The target is an EthD domain-containing protein from Penicillium.

Target sequence: MNPNGLSWPTKDLHASTRNGSTWGYVIYRTTYTPHSNAAFLRIIDLLNSYMKQGLYSECVSSENSTSTDTDLTSYHEIWAQHRPIVMNHPRFDGASIDLIRPHFRCWVGQQEDQGYCTQYRMCMVIDEESLQTLLDALPPQECSDEKIIDPMRHVKVVTLLPDSDDEFDSFLGG

Starting nanobody, numbered sequentially along the chain: QVQLQESGGGLVQPGGSLRLSCAASGTTVEFTTMGWYRQAPGKERELVASINYNDDTKYAESVEGRFTISRDNVKNTLYLQMNSLKPEDTAMYYCRDIYGSSWGQGTQVTVSS

Predicted complex (target, then binder):
Amino acid sequence: MNPNGLSWPTKDLHASTRNGSTWGYVIYRTTYTPHSNAAFLRIIDLLNSYMKQGLYSECVSSENSTSTDTDLTSYHEIWAQHRPIVMNHPRFDGASIDLIRPHFRCWVGQQEDQGYCTQYRMCMVIDEESLQTLLDALPPQECSDEKIIDPMRHVKVVTLLPDSDDEFDSFLGG
Amino acid sequence: QVQLQESGGGLVQPGGSLRLSCAASGTTVEFTTMGWYRQAPGKERELVASINYNDDTKYAESVEGRFTISRDNVKNTLYLQMNSLKPEDTAMYYCRDIYGSSWGQGTQVTVSS
Repeated sequence: MNPNGLSWPTKDLHASTRNGSTWGYVIYRTTYTPHSNAAFLRIIDLLNSYMKQGLYSECVSSENSTSTDTDLTSYHEIWAQHRPIVMNHPRFDGASIDLIRPHFRCWVGQQEDQGYCTQYRMCMVIDEESLQTLLDALPPQECSDEKIIDPMRHVKVVTLLPDSDDEFDSFLGG
Repeated sequence: QVQLQESGGGLVQPGGSLRLSCAASGTTVEFTTMGWYRQAPGKERELVASINYNDDTKYAESVEGRFTISRDNVKNTLYLQMNSLKPEDTAMYYCRDIYGSSWGQGTQVTVSS
């Protein structure tokens, strides 16, 4: 771990955004119970709040000692291309991963036909089980270190794979 | 810890304007979803405006078109511009991270002739 520089994934992302590529989570909502309406919106906001803070922190701690303005330039350029995709429609209520994966594959194909970056290799699924693990999530500044690493918090990940028997699409590790 | 200091309230005539301020510390308004709430006597506290990490704003129907939420990330300060004020806007106004747990003292807005 290099505490003084941008990580390689962030440097690679920055280069892609300068070519006009967008980035972000692709998130499918598959729970539509009445209580899930407010909870889902809150979870999306918190997820993106954590992402924005993480990017800022990485960019300001960059190893480049020539200018703080350069570090903020990278942050602003990367964040300007942030385009999260939220598939929030009741037709996905209770949808299984077997239904979500073809929809996601088709959507990615449409983006690639328009020349977008191929970094859309996986999506997140927030079903009722995942939503229940996130109900008491707090903003980063109000979260204790113990709660930040709570192993019960998780979302489900669906990969962009051909029909093969080696896919891992059930969990993000905590 | 998170501290929130609301200011800018006062007495104003119907049709007037006020600008509320919320100085925040222990949280960074740029990265969070901040909101203004109000509570009139005998009523429940209600969210009137919010602004998320990406500057997307939302307003209660009762204030849409009249109130504008904004923030200054350098000063770490949240604002609520209130125009065309009505007597029903009379309430104690609070700011906060809408997903957090902290409340400030609030600032009183009174609209009367």

Structures and binding outcomes here are all predictions from a modeled interface, not measurements.

## Design 1: Y99K

In the binder's CDR3, Tyr99 lies against the target's Arg42, Asp45, Leu46 and Pro139 and hydrogen-bonds to Asp45. The binder with Y99K is predicted to badly underperform the starting design, which remains the incumbent. No reliable complex emerges. Lysine might pair with Asp45, but it probably brings positive charge too close to Arg42 while giving up the ring's contacts.

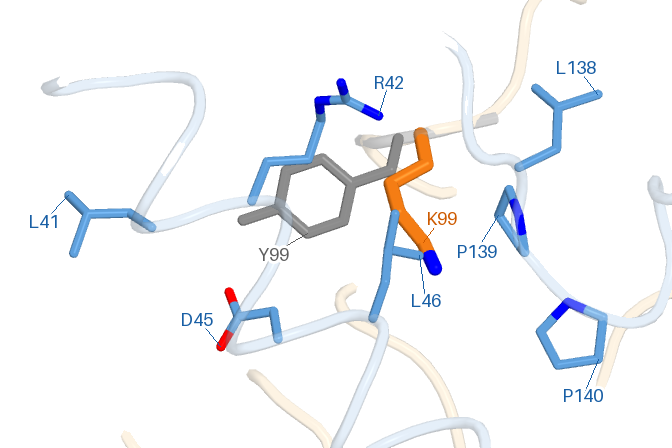
Y99K laid onto the starting pose near the target's Arg42, Asp45, Leu46 and Pro139, with the old side chain gray, the new one orange and target residues blue. Here and below, any dashes link polar atoms that lie close in one sampled model; only those that persist from model to model count as bonds in the text.

## Design 2: T27R and Y99N

The binder's Thr27, in CDR1, touches the target's Gln141, while Tyr99 sits by Arg42, Asp45, Leu46 and Pro139. With T27R and Y99N, the complex is predicted to be more stable, and this design becomes the incumbent.

Arg27 rests against the target's Tyr56 and hydrogen-bonds to it. Asn99 loses Pro139 but keeps the other contacts and adds a backbone hydrogen bond with Arg42. The added polar contacts may explain the gain, though neither change can be credited alone.

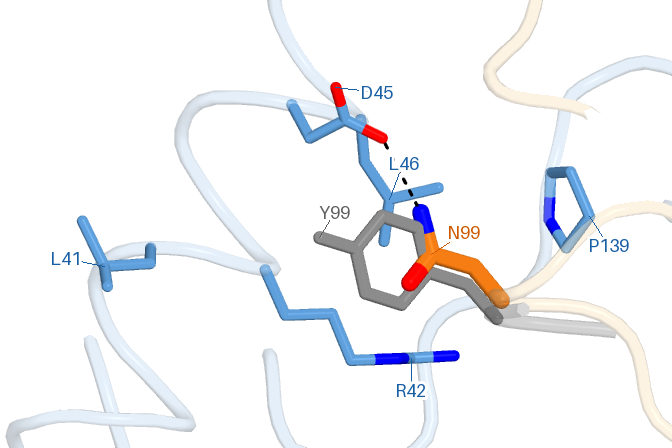
Y99N with the target's Arg42, Asp45, Leu46 and Pro139.

## Design 3: S102A

The binder's Ser102, in CDR3, only grazes the target's Glu142. Predicted binding is essentially unchanged by S102A, so the incumbent keeps serine. Alanine makes the same marginal contact, suggesting that the hydroxyl contributes little.

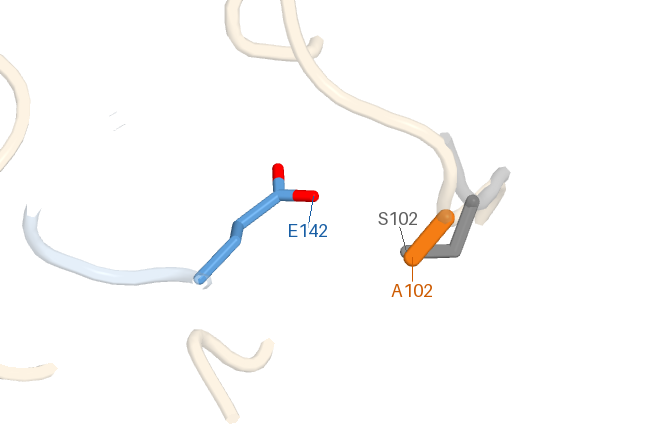
S102A beside the target's Glu142.

## Design 4: Y53T

In the binder's CDR2, Tyr53 contacts the target's Asp45, Asn48 and Trp79, with a hydrogen bond to Asn48 and a backbone one with Lys52. Placed in the incumbent, Y53T appears favorable to predicted binding and is carried forward.

Thr53 gives up Asp45 and Asn48 but nestles against Lys52 and Trp79, with backbone hydrogen bonds to both. The binder's Asn54 gains a bond to the backbone of the target's His82, and Arg27 a backbone bond with Gln141. The smaller side chain may let the loop settle closer.

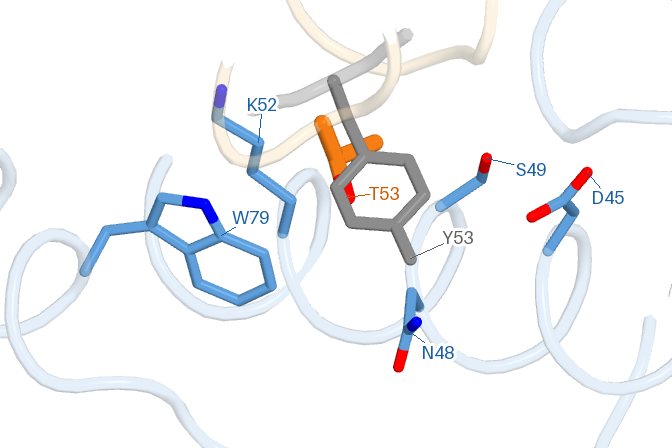
Y53T among the target's Asp45, Asn48, Lys52 and Trp79.

## Design 5: T28I

The binder's Thr28, in CDR1, leans on the target's Gln141. The T28I variant's predicted binding falls far below the incumbent's, and the change is dropped. Isoleucine still touches Gln141, but the binder loses Arg27's backbone bond with that residue, Asn99's bond to Asp45 and Val2's contact with Glu142. A larger, nonpolar group here may nudge the whole binder out of position.

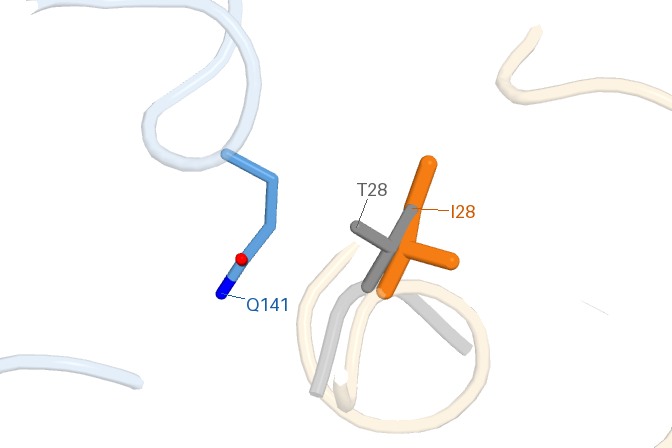
T28I next to the target's Gln141.

## Design 6: F31V

The binder's Phe31, in CDR1, lies against the target's Lys52, Gln53 and Tyr56 and shares a backbone hydrogen bond with Ser49. The binder with F31V is predicted to roughly match the incumbent, and phenylalanine stays.

Valine touches Lys52, Gln53 and Tyr56 too, so a ring seems dispensable. The Ser49 bond goes, perhaps offset by a new salt bridge from the binder's Arg27 to the target's Glu142.

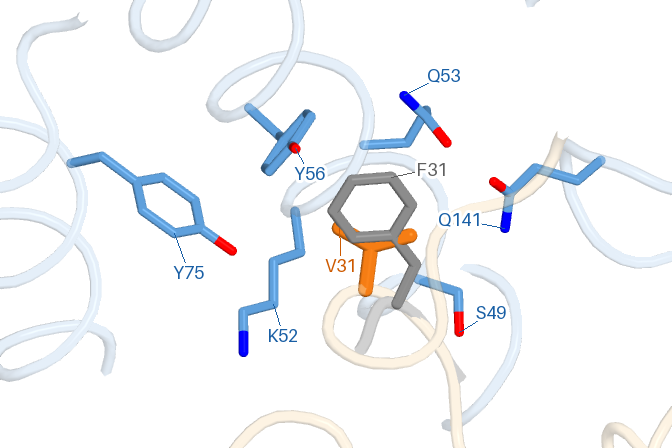
F31V with the target's Ser49, Lys52, Gln53 and Tyr56.

## Design 7: N99Q

The binder's Asn99 hydrogen-bonds to the target's Asp45 and contacts Arg42, including through a backbone bond. Should the binder acquire N99Q, the complex is expected to be much less stable, so the change is discarded. Gln99 touches only Leu46. Since the larger tyrosine also bonded to Asp45, the problem is probably where the extra methylene puts the amide, rather than size itself.

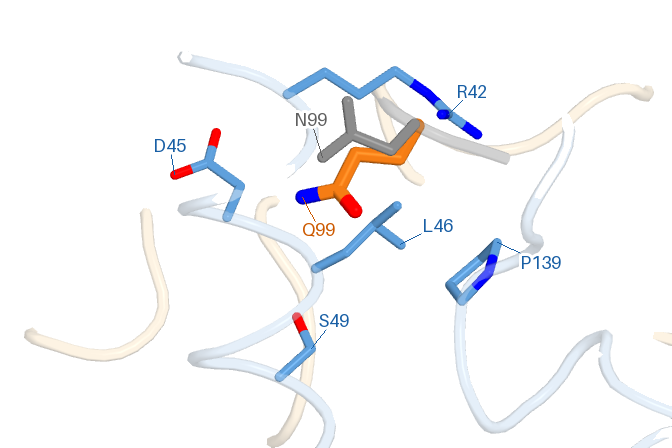
N99Q near the target's Arg42, Asp45 and Leu46.

## Design 8: F31L and T53F

The binder's Phe31 meets the target's Ser49, Lys52, Gln53 and Tyr56, and Thr53 sits against Lys52 and Trp79. For F31L with T53F, the prediction is a large decrease in binding, and neither is kept. The binder has no dependable placement. Phe53 could undo the close fit of threonine, but tyrosine was accommodated there earlier, and Leu31 may be just as responsible.

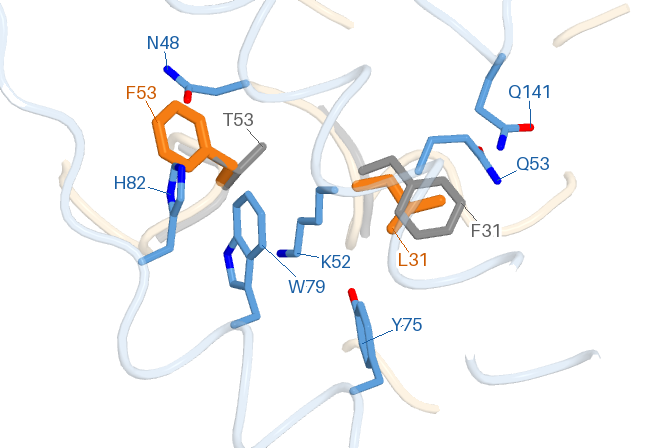
F31L and T53F with the target's Asn48, Lys52, Gln53 and Trp79.

## Design 9: E30L and N54I

The binder's Glu30, in CDR1, hydrogen-bonds to the target's Tyr75 and has a backbone bond with Lys52. Asn54, in CDR2, bonds to Trp79 and the His82 backbone. Together, E30L and N54I appear strongly unfavorable to predicted binding, and the incumbent stands.

Leu30 keeps the backbone bond but trades Tyr75 for contact with Tyr56, while Ile54 merely rests on Trp79. Neither side chain can hydrogen-bond, and nonpolar contact seems a poor replacement, though their separate effects are unknown.

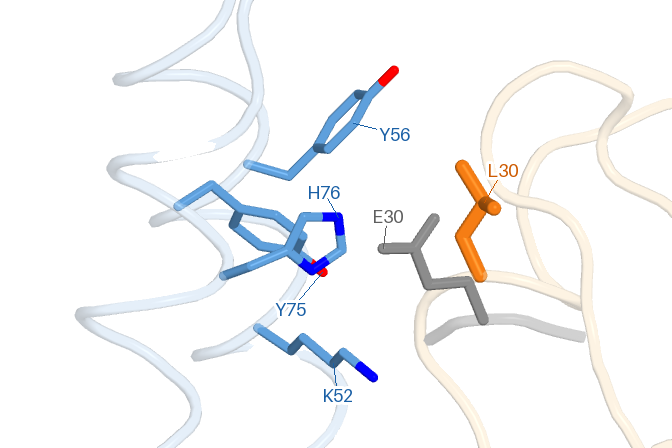
E30L with the target's Lys52, Tyr56 and Tyr75.

## Design 10: G100K

The binder's Gly100, in CDR3, brushes the target's Pro139 and Glu142. The G100K variant's predicted binding trails the incumbent's by a wide margin, so glycine stays. The complex cannot be modeled with confidence. Despite the nearby acidic Glu142, there may be no room for lysine, or the loop may need a backbone shape that favors glycine.

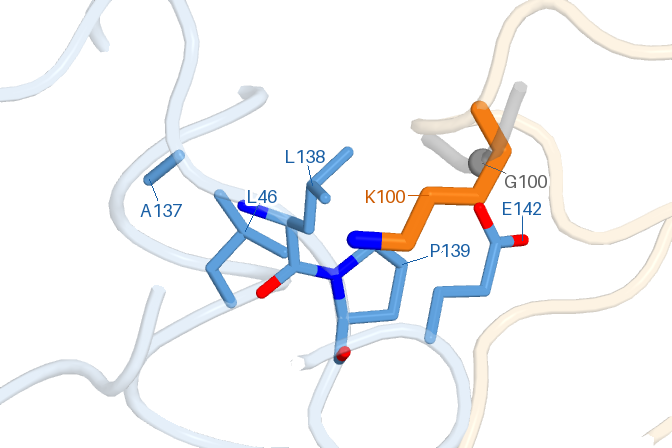
G100K laid onto the incumbent's pose near the target's Leu138, Pro139 and Glu142.

## Design 11: T32G

The binder's Thr32, in CDR1, makes only glancing contact with the target's Ser49 and Pro139. The binder with T32G is predicted to outbind the incumbent and takes its place.

Gly32 itself just skims Ser49, and the gains lie elsewhere: the binder's Phe31 now reaches the target's Gln141, Thr33 meets Asp45, and Thr53 meets Asn48. Removing the branched side chain likely gives these residues room or flexibility to seat better.

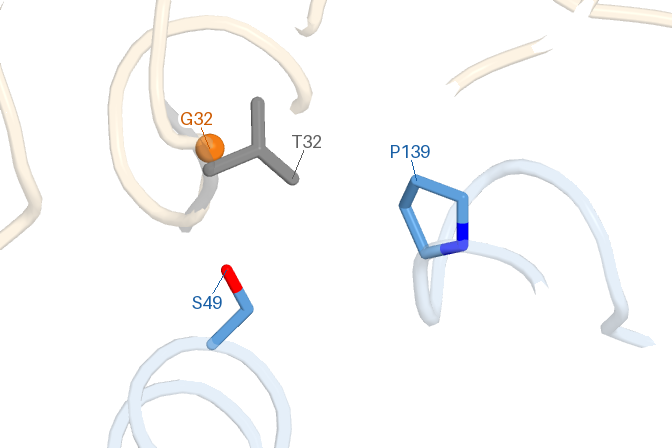
T32G with the target's Ser49 and Pro139.

## Design 12: F31Q and T33H

The binder's Phe31 contacts the target's Ser49, Lys52, Gln53, Tyr56 and Gln141, and Thr33, also in CDR1, touches Asp45. With F31Q and T33H, the complex is expected to be far less stable, and both are set aside. No trustworthy arrangement is found. Glutamine removes a hydrophobic surface and histidine adds bulk beside Asp45, either of which could be the cause.

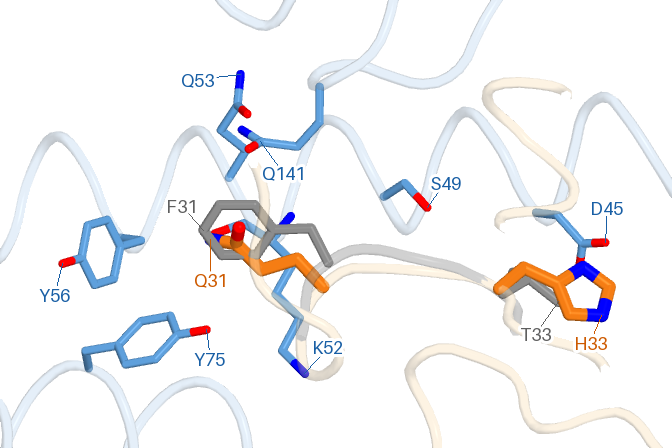
F31Q and T33H laid onto the incumbent's pose near the target's Asp45, Lys52, Gln53 and Tyr56.

## Design 13: R27E

The binder's Arg27 lies along the target's Tyr56 and has a backbone hydrogen bond with Gln141. R27E brings a steep decrease in predicted binding and is not adopted. The model leaves the binder's position uncertain. Glutamate is shorter and reverses the charge, so it may lose Tyr56 and be repelled by the target's nearby Glu142.

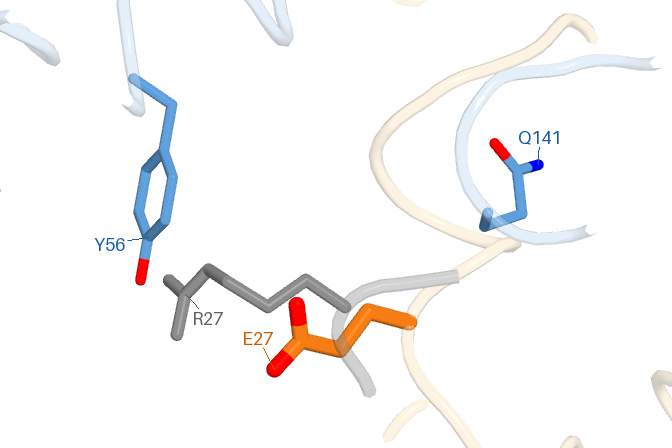
R27E with the target's Tyr56 and Gln141.

## Design 14: T33D

The binder's Thr33 rests against the target's Asp45. In the incumbent, T33D appears highly unfavorable to predicted binding, so threonine remains. No convincing binding mode results. The likeliest reason is repulsion between the new carboxylate and that of Asp45.

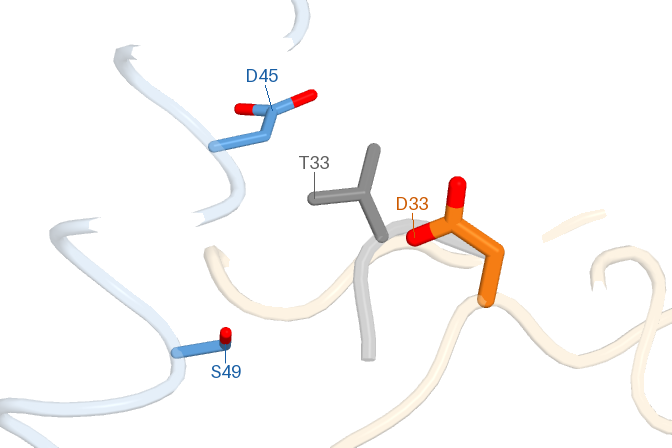
T33D near the target's Asp45 and Ser49.

## Design 15: E30Y and F31I

The binder's Glu30 bonds with the target's Tyr75 and Lys52, while Phe31 spans Ser49, Lys52, Gln53, Tyr56 and Gln141. Predicted binding of the variant with E30Y and F31I falls well short of the incumbent's, and neither change is retained.

There is no reliable structure to inspect. The earlier tolerance of valine at 31 casts some suspicion on replacing the acidic Glu30 with a ring, but the pair cannot be separated.

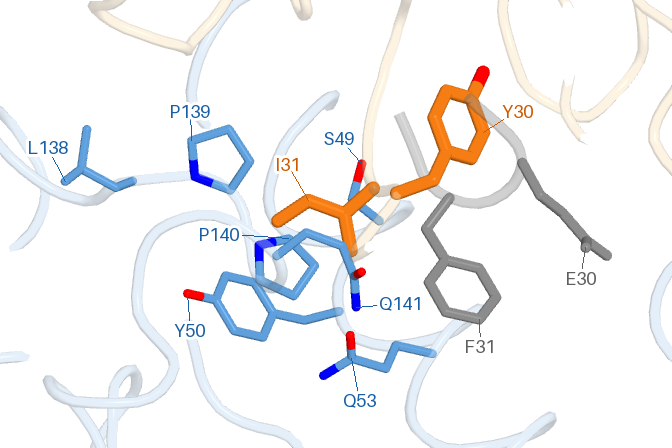
F31I and E30Y laid onto the incumbent's pose near the target's Ser49, Gln53, Pro139 and Gln141.

## Design 16: R27N and E30Q

The binder's Arg27 engages the target's Tyr56 and Gln141, and Glu30 engages Lys52 and Tyr75. The binder with R27N and E30Q is predicted to underperform the incumbent severely, and the pair is dropped. Its placement on the target is unresolved. Both changes replace a charge with a neutral amide, so hydrogen-bonding ability alone may be insufficient at one or both positions.

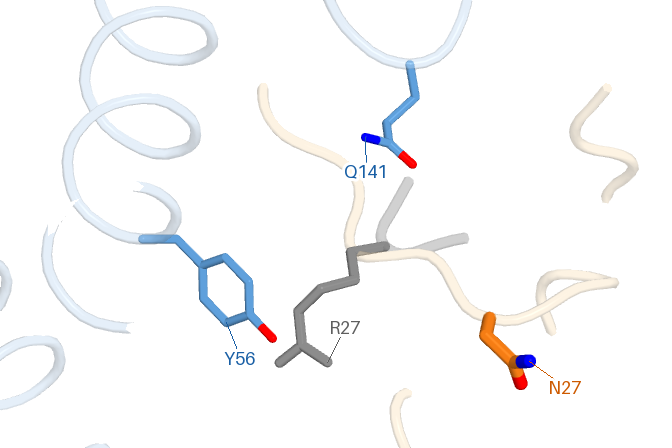
R27N laid onto the incumbent's pose beside the target's Tyr56 and Gln141.

## Design 17: R27K

The binder's Arg27 contacts the target's Tyr56 and shares a backbone bond with Gln141. With R27K, the complex is expected to be about as stable as before, and the incumbent keeps arginine. Lysine preserves both interactions and hydrogen-bonds to Tyr56. Given the glutamate result, length and positive charge probably matter more than arginine's particular head group.

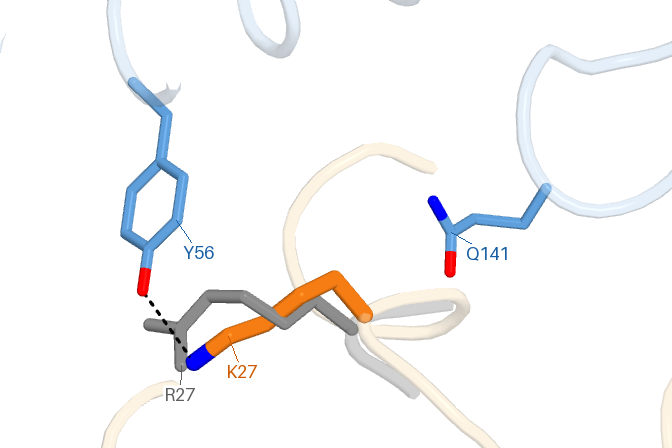
R27K with the target's Tyr56 and Gln141.

## Design 18: G32S and S101N

The binder's Gly32 skims the target's Ser49, while Ser101, in CDR3, hydrogen-bonds to Glu142 through side chain and backbone. G32S with S101N gives a large decrease in predicted binding, leaving the incumbent in place.

The binder shifts on the target. Ser32 still only grazes Ser49, while Asn101 touches Gln141 and loses the Glu142 bonds. The binder's Arg27 and Phe31 also lose Gln141. New hydrogen bonds to the target's Asp45 and Ser49 apparently fail to compensate, and either change could drive the shift.

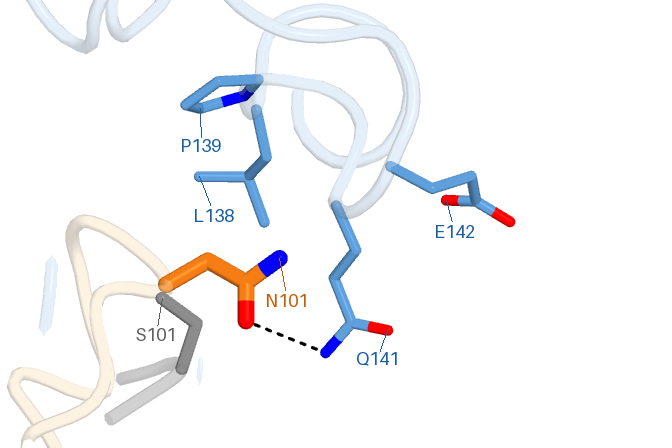
S101N with the target's Pro139, Gln141 and Glu142.

## What the target wants

The best design is Design 11, which carries T27R, T32G, Y53T and Y99N. It has a confidently modeled interface and is predicted to bind far better than the starting nanobody.

Final sequence: QVQLQESGGGLVQPGGSLRLSCAASGRTVEFGTMGWYRQAPGKERELVASINTNDDTKYAESVEGRFTISRDNVKNTLYLQMNSLKPEDTAMYYCRDINGSSWGQGTQVTVSS

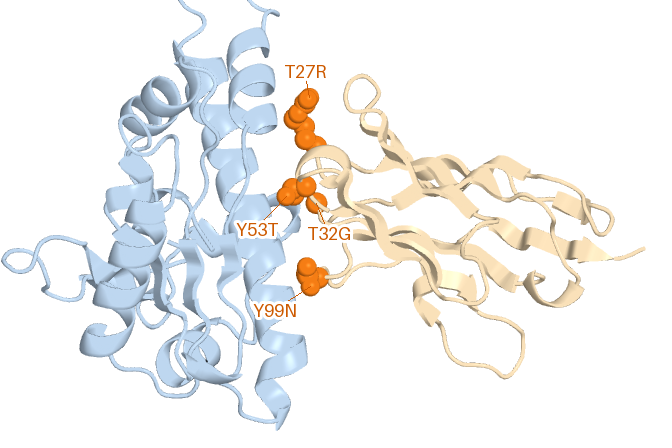
The final complex, with the target pale blue, the binder pale orange and side chains that differ from the start as orange spheres.

In the binder's CDR1, the predictions favor a long, positive side chain at 27 beside the target's Tyr56, threonine at 28 against Gln141, and glycine at 32. Position 31 takes phenylalanine or valine against Lys52, Gln53 and Tyr56. Glutamate at 30, bonded to Tyr75, looks worth keeping, although it was only replaced alongside other changes.

In CDR2, they favor a compact threonine at 53 against the target's Asn48, Lys52 and Trp79. In CDR3, they favor asparagine at 99, bonded to Arg42 and Asp45, and glycine at 100, while 102 accepts serine or alanine. The binder's Asn54 and Ser101 supply hydrogen bonds to the target's His82 backbone and Glu142, though neither was tested alone.

The predictions argue against acidic residues at binder positions 27 and 33, isoleucine at 28, lysine or glutamine at 99, and lysine at 100. Overall, they favor well-placed hydrogen bonds and small residues where the loops approach the target, and they give no support to exchanging polar contacts for hydrophobic bulk.